The target is an HTH arsR-type domain-containing protein.

Target sequence: MKDVLVLRDLDGIKAISHPYRLEILESFGDEPLCAKQLSEMLGEPHAKINYHIKTLLGAGILELVEEKIKSGIIEKYYLPVAKMIVIDKSILNSNNDSVVQTLNQASISLFEKISEDFYRAAENNEIKSKHVRHYNEFYLTEDEARELMDALDDKLYEILKNKNVKDRENVRPYNITFISTPDIRRERNIKK

Starting minibinder sequence: SRSRRPPASPEEARAATERADAIARDLGGTSKVTKSEIMMKLFEIGAIARGNGVDYPQMIFPL

Predicted complex (target, then binder):
């Protein structure tokens, strides 16, 4: 398994532009899994799992790593090719409409996967009021909006430094997400 | 409030981009680092770019 897979074409990016495929990919950890195990873990039919596995194999994001024979049936085991996917910087800088739309779909897919994790936390009574905040009616330039996200990244780096080990006392894994977008409804209503 | 450090010269901006790209290329190899260690290197790339006024976009999907 590589550290990072760099995606340099739209077909690879489209393959991860589905919230369910992102969820499948996160399910592996360091262990090979078969479609049956993924179906059980995700509570979804084998046919749906196998369809998405085929897509990820064709894009080179999953690989077949082992076959086992159990009771006369071949059971195929898969693993992601990398621990992390990064979109190539040249793709992110493109002004091509098709590239921009594809990147938007990748972002939507990530948000939908994050939303599913949020729902899991809610179902387990793990959402705390201090962990969920929403702010609106702040008016920022593009530079100010970028500076906001940059400042949050700097603070995240400061706090998370040396927090990447799981053998410390009383730790649990956290999902951390910050999202800032223009308020399209308010912008339209201002009509400037 | 907002970042008000002196603007990086074109040469300083180029050097910062080259440092960031070098770290990114090192991540493209095979190693025995954890996902968290990879994430910390991606934070470092961002910090180098920001400290030099360089726009270095990243889009990352931890698996």
């Amino acid at each position: 398994m590589k550290d990072v897979l760099v995606l340099r074409d739209l077909d690879g990016i489209k393959a991860i532009s589905h919230p369910y495929r992102l969820e499948i990919l996160e399910s592996f950890g360091d262990e090979p899994l078969c479609a049956k195990q993924l179906s059980e873990m995700l509570g979804e039919p084998h046919a749906k799992i196998n369809y998405h596995i085929k897509t990820l194999l064709g894009a080179g994001i999953l690989e077949l790593v082992e076959e086992k024979i159990k009771s006369g049936i071949i059971e195929k085991y898969y693993l992601p090719v990398a621990k992390m996917i990064v979109i190539d910087k040249s793709i992110l800088n493109s002004n091509n409409d098709s590239v921009v739309q594809t990147l938007n779909q990748a972002s939507i897919s990530l948000f939908e996967k994050i939303s599913e994790d949020f729902y899991r936390a809610a179902e387990n009574n793990e959402i705390k009021s201090k962990h969920v905040r929403h702010y609106n009616e702040f008016y920022l330039t593009e530079d100010e909006a970028r500076e906001l996200m940059d400042a949050l990244d700097d603070k995240l780096y400061e706090i998370l430094k040396n927090k990447n080990v799981k053998d410390r006392e009383n730790v649990r894994p956290y999902n951390i997400t910050f999202i800032s977008t223009p308020d399209i409804r308010r912008e339209r209503n201002i009509k400037k | 409030s907002r970042s008000r450090r002196p603007p990086a010269s074109p040469e300083e901006a180029r050097a910062a981009t080259e440092r960031a790209d070098a770290i990114a290329r090192d991540l493209g190899g095979t190693s025995k680092v954890t996902k968290s260690e990879i994430m910390m290197k991606l934070f470092e790339i961002g910090a180098i770019a920001r400290g030099n006024g360089v726009d270095y976009p990243q889009m990352i999907f931890p698996l």

Every structure and effect on binding described here comes from computational prediction, not from laboratory measurement.

## F43M in the second helix

The binder's F43 rests against the target's L156, Y157 and L160. Should we worry that F43M might wreck binding?

No, it is predicted to enhance it. Methionine meets the same residues, and binder E44 now touches target Y157. A flexible chain may settle against this helix more easily than a rigid ring. This variant becomes the parent sequence, on which further changes are made.

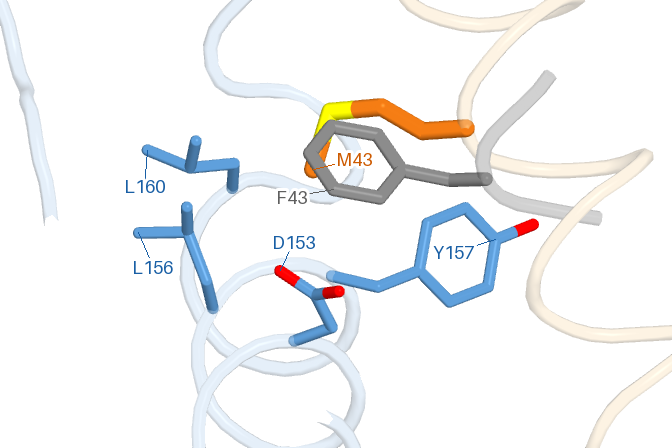
F43M near target L156, Y157 and L160, with the old side chain gray, the new one orange and target residues blue. Only one of the repeated predictions is pictured each time, with dashes for its possible hydrogen bonds; the description keeps to bonds found in a majority of the models.

## G28E in the first helix

Binder G28 only grazes target K2 and V4. Would G28E strengthen the grip?

Yes, the predicted grip is much stronger. Glutamate lies against target V6 and forms a salt bridge with R8. Pairing with that positive charge, which glycine has no side chain to reach, probably drives the gain. G28E is carried forward.

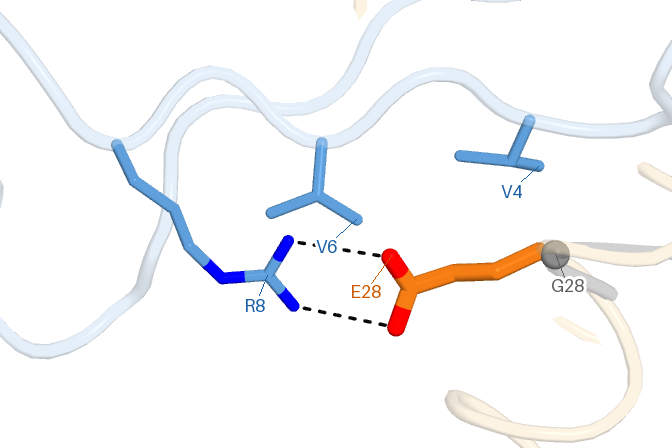
G28E beside target V4, V6 and R8.

## I38R in the second helix

Binder I38 sits among target D3, K83 and M84. Following I38R, how does the variant compare with the parent sequence?

It is predicted to bind far worse. Arginine keeps those neighbors and forms a salt bridge with D3, but brings its positive charge close to K83, while binder V33 loses its backbone hydrogen bond to that lysine. Repulsion and crowding plausibly outweigh the new bridge. Isoleucine stays.

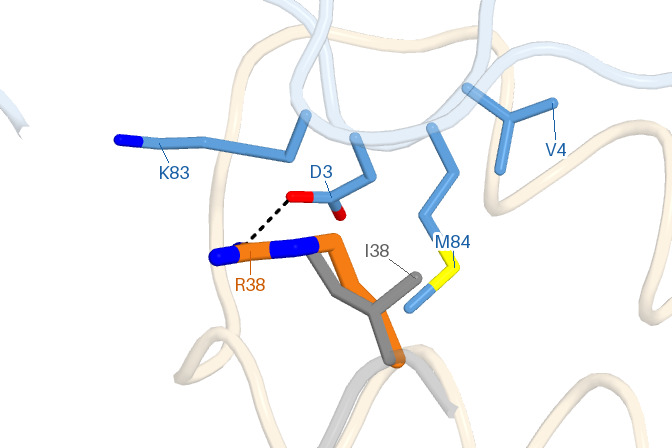
I38R among target D3, V4, K83 and M84.

## Q58F before the strand

Binder Q58, a loop residue, just brushes target L92. Is Q58F predicted to improve on the parent sequence?

No, it is a large step backward. The ring only skims target V86, I87 and L92, and binder I60 loses contact with V86. Perhaps the bulky group disturbs the neighboring strand without finding anywhere to bury itself. The change is dropped.

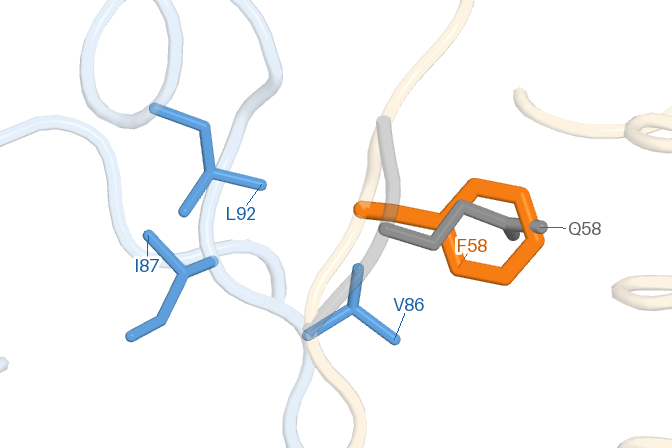
Q58F near target V86, I87 and L92.

## A47Q in the second helix

Binder A47 lies against target Y157. Gain, loss or no change from A47Q?

A predicted loss. Glutamine still touches Y157, and binder residues 30, 32 and 33 gain hydrogen bonds to target D3. However, binder L27 loses its backbone bond to target V4, and binder M40 and L42 part from target N164 and V86, respectively. The longer side chain may shift how the helix sits, so alanine remains.

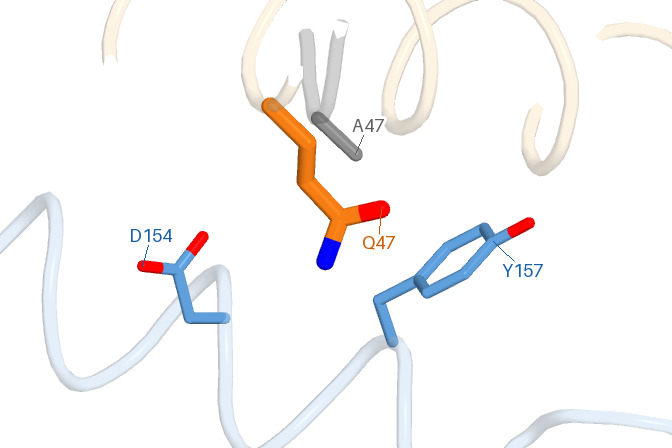
A47Q beside target D154 and Y157.

## I38H in the second helix

Consider binder I38 again, between target D3, K83 and M84. Should the I38H variant bind worse than the parent sequence?

Yes, far worse, by prediction. Histidine hydrogen-bonds to target D3 and touches D3, V4 and M84, but binder L27 loses its hold on V4, and binder V33 its backbone bond to K83. A broad polar ring seems to disrupt the surrounding contacts. The parent sequence stands.

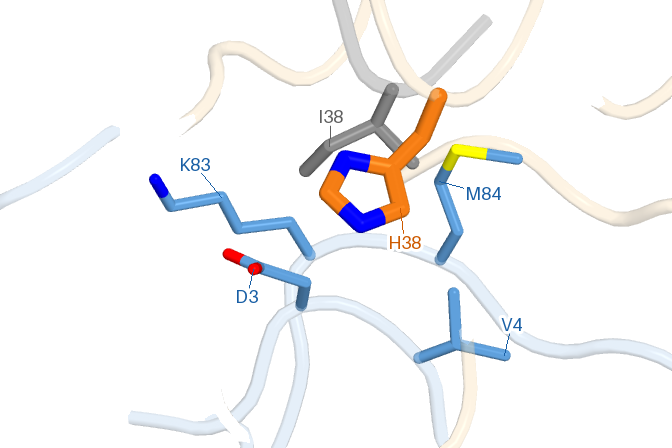
I38H with target D3, V4, K83 and M84.

## I38A in the second helix

I38A removes most of the binder side chain that meets target D3, K83 and M84. Is that cause for worry?

No, it seems to leave predicted binding alone. Alanine reaches only M84, while binder T30, K32 and V33 gain hydrogen bonds to D3. Those bonds may compensate, or isoleucine's extra packing may matter little. The change is not kept.

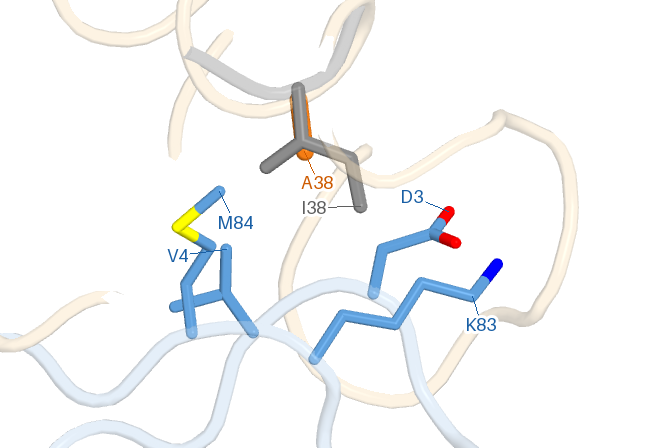
I38A near target D3, V4, K83 and M84.

## T30N between the helices

Binder T30 makes only glancing contact with target M1 and K2. Would T30N tighten the binder's hold?

No, modelled binding stays roughly where it was. Asparagine leans on M1 and hydrogen-bonds to its backbone, but a bond to a chain end, likely mobile and exposed to water, may be worth little. Threonine stays.

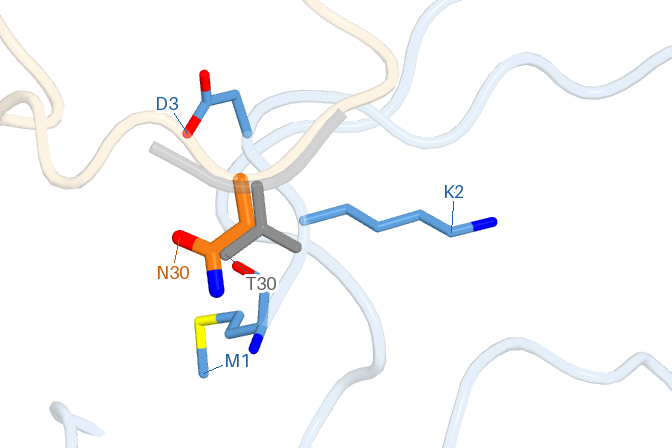
T30N beside target M1, K2 and D3.

## M43L in the second helix

Binder M43 spans target L156, Y157 and L160. After M43L, how does binding compare with that of the parent sequence?

It is predicted to be worse. Leucine touches only Y157. Binder K35 gains contact with target M84, but packing is lost elsewhere against target N164, D153 and V86. Leucine is also hydrophobic, so its shorter, branched shape is the likely problem. Methionine is retained.

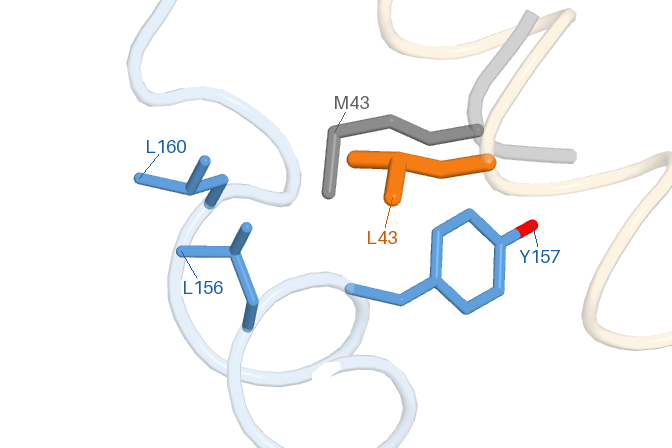
M43L facing target L156, Y157 and L160.

## G29N at the end of the first helix

Binder G29 shares a backbone hydrogen bond with target D3. Would you expect G29N to be an improvement?

It is not: the two come out roughly equal in prediction. Asparagine has no lasting target contact, yet binder T30, K32 and V33 pick up hydrogen bonds to D3. The loop may simply trade one way of holding D3 for another. Glycine remains.

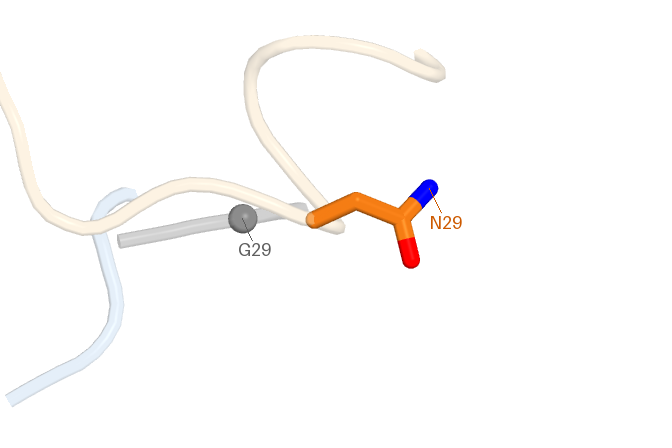
G29N, with no target residue close enough to be drawn.

## P57S before the strand

Binder P57 nestles against target K89, L92 and N93. Does P57S bring a gain, a loss or no change?

A loss in computed binding. Serine keeps only L92, although binder L42 gains contact with target V4. Proline's ring probably supplies both a packing surface and stiffness in the loop leading to the strand. The change is set aside.

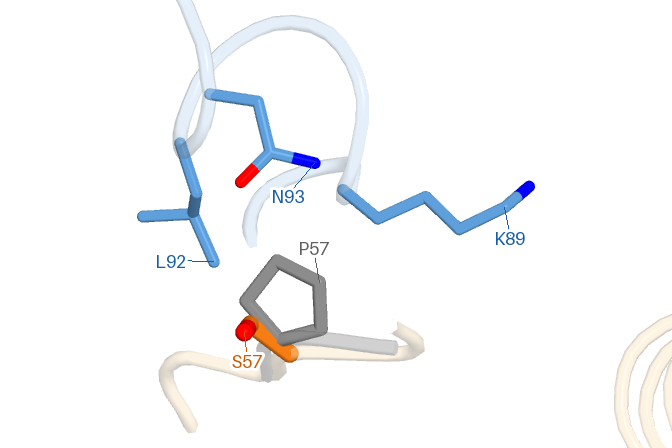
P57S next to target K89, L92 and N93.

## I38V in the second helix

I38V trims one carbon from the binder side chain touching target D3, K83 and M84. Should this variant bind worse than the parent sequence?

No, it is expected to bind about the same. Valine retains D3 and M84, and binder T30, K32 and V33 gain hydrogen bonds to D3. Taken with alanine, arginine and histidine, this suggests a site that tolerates smaller nonpolar groups but not bulky polar ones. Isoleucine is kept.

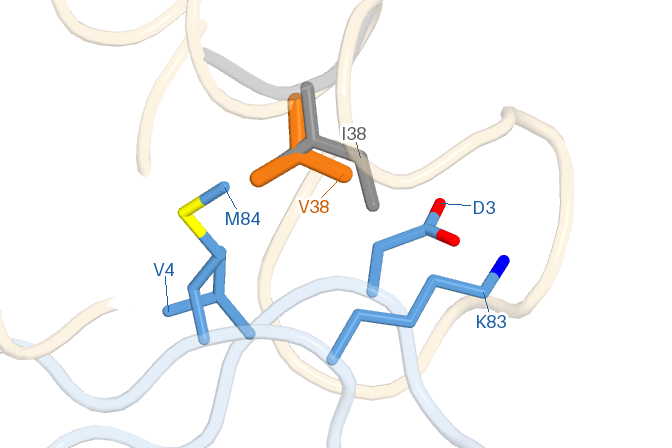
I38V among target D3, V4, K83 and M84.

## V33H between the helices

Binder V33 hydrogen-bonds through its backbone to target K83. Should we fear that V33H will spoil binding?

No, binding is predicted to improve. Histidine keeps that bond, rests on target D3, and hydrogen-bonds to it through both backbone and side chain. Binder T30 and K32 also bond to D3, but they do so in variants that bring no gain, so histidine's own contacts are the likelier cause. V33H joins the parent sequence.

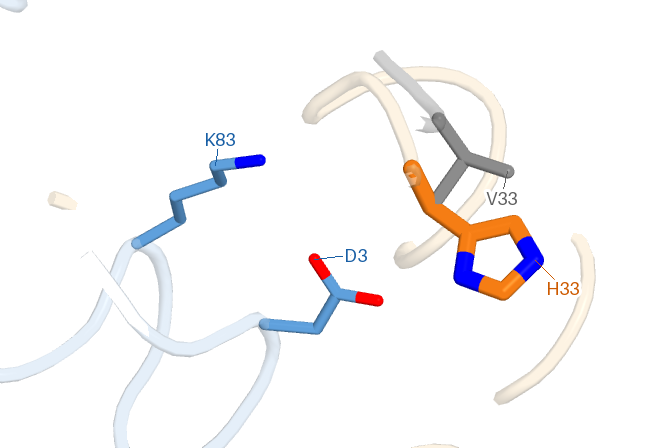
V33H beside target D3 and K83.

## I38R alongside H33

With H33 in the binder, I38 still touches target D3, K83 and M84. Would I38R strengthen the grip in this setting?

No, it greatly weakens the predicted grip. Arginine again pairs with D3 while approaching the like charge of K83. Binder G29 and S31 gain contacts at the start of the target chain, but binder T30 loses its bonds to D3, and S31 its bond to K83. The same mismatch of size and charge probably persists, and the change is dropped.

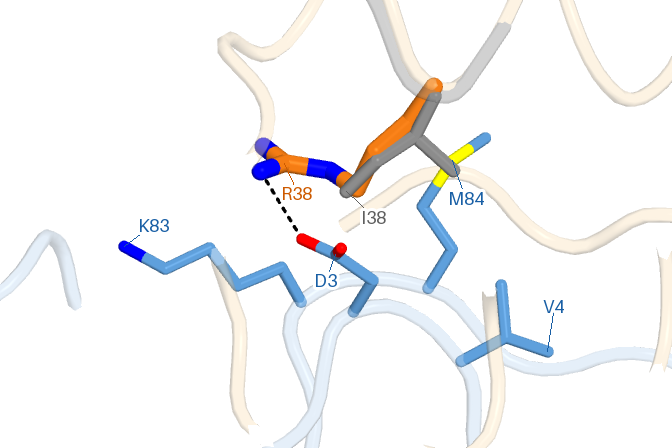
I38R with target D3, V4, K83 and M84.

## A24L in the first helix

Binder A24 makes no consistent contact with the target. With A24L, how does the variant compare with the parent sequence?

It is predicted to bind comparably. Leucine reaches target V6, while binder F61 loses its packing against target I85, so the effects may cancel. Alanine stays.

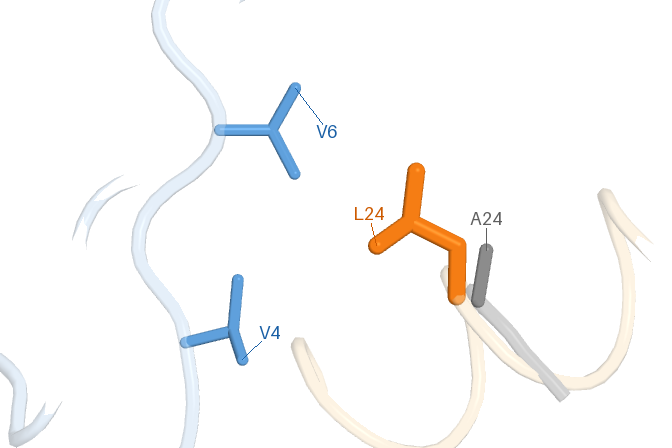
A24L near target V4 and V6.

## What the target asks of a binder

The best design overall is G28E/V33H/F43M, predicted to bind far better than the start, with a confidently modelled interface.

Its sequence: SRSRRPPASPEEARAATERADAIARDLEGTSKHTKSEIMMKLMEIGAIARGNGVDYPQMIFPL

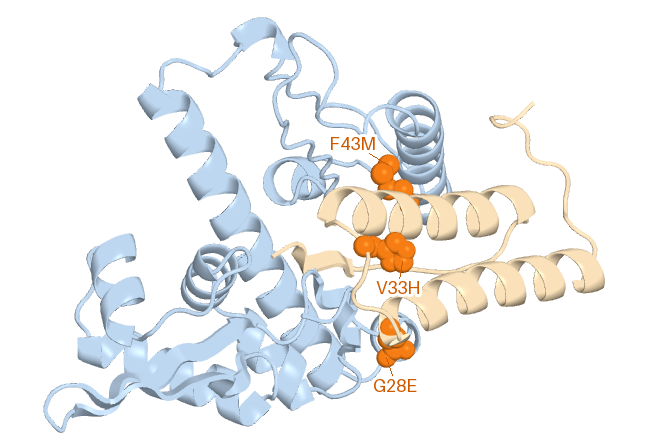
The whole final complex, with the target pale blue, the binder pale orange and side chains that differ from the start as orange spheres.

Near the target's N-terminus, the predictions favor well-placed polar partners: glutamate at binder position 28 for target R8, and histidine at 33 for target D3. Against the target helix bearing Y157, they favor flexible, hydrophobic methionine at binder position 43 over phenylalanine or leucine, and small alanine at 47 over glutamine. Binder position 38 suits a small or medium nonpolar side chain against target M84, and position 57 does better with proline than with serine.

The modelled interface also rests on positions these variants leave untested. Binder M59, F61 and L63 pair their backbones with target I87, I85 and K83 and lay hydrophobic side chains against the target. Binder D21 forms a salt bridge with target K89, as binder R50 does with target D153 and D154.

The predictions argue against arginine or histidine at binder position 38 and phenylalanine at 58. A new hydrogen bond or salt bridge is no guarantee of a predicted gain, especially when neighboring contacts are lost along the way.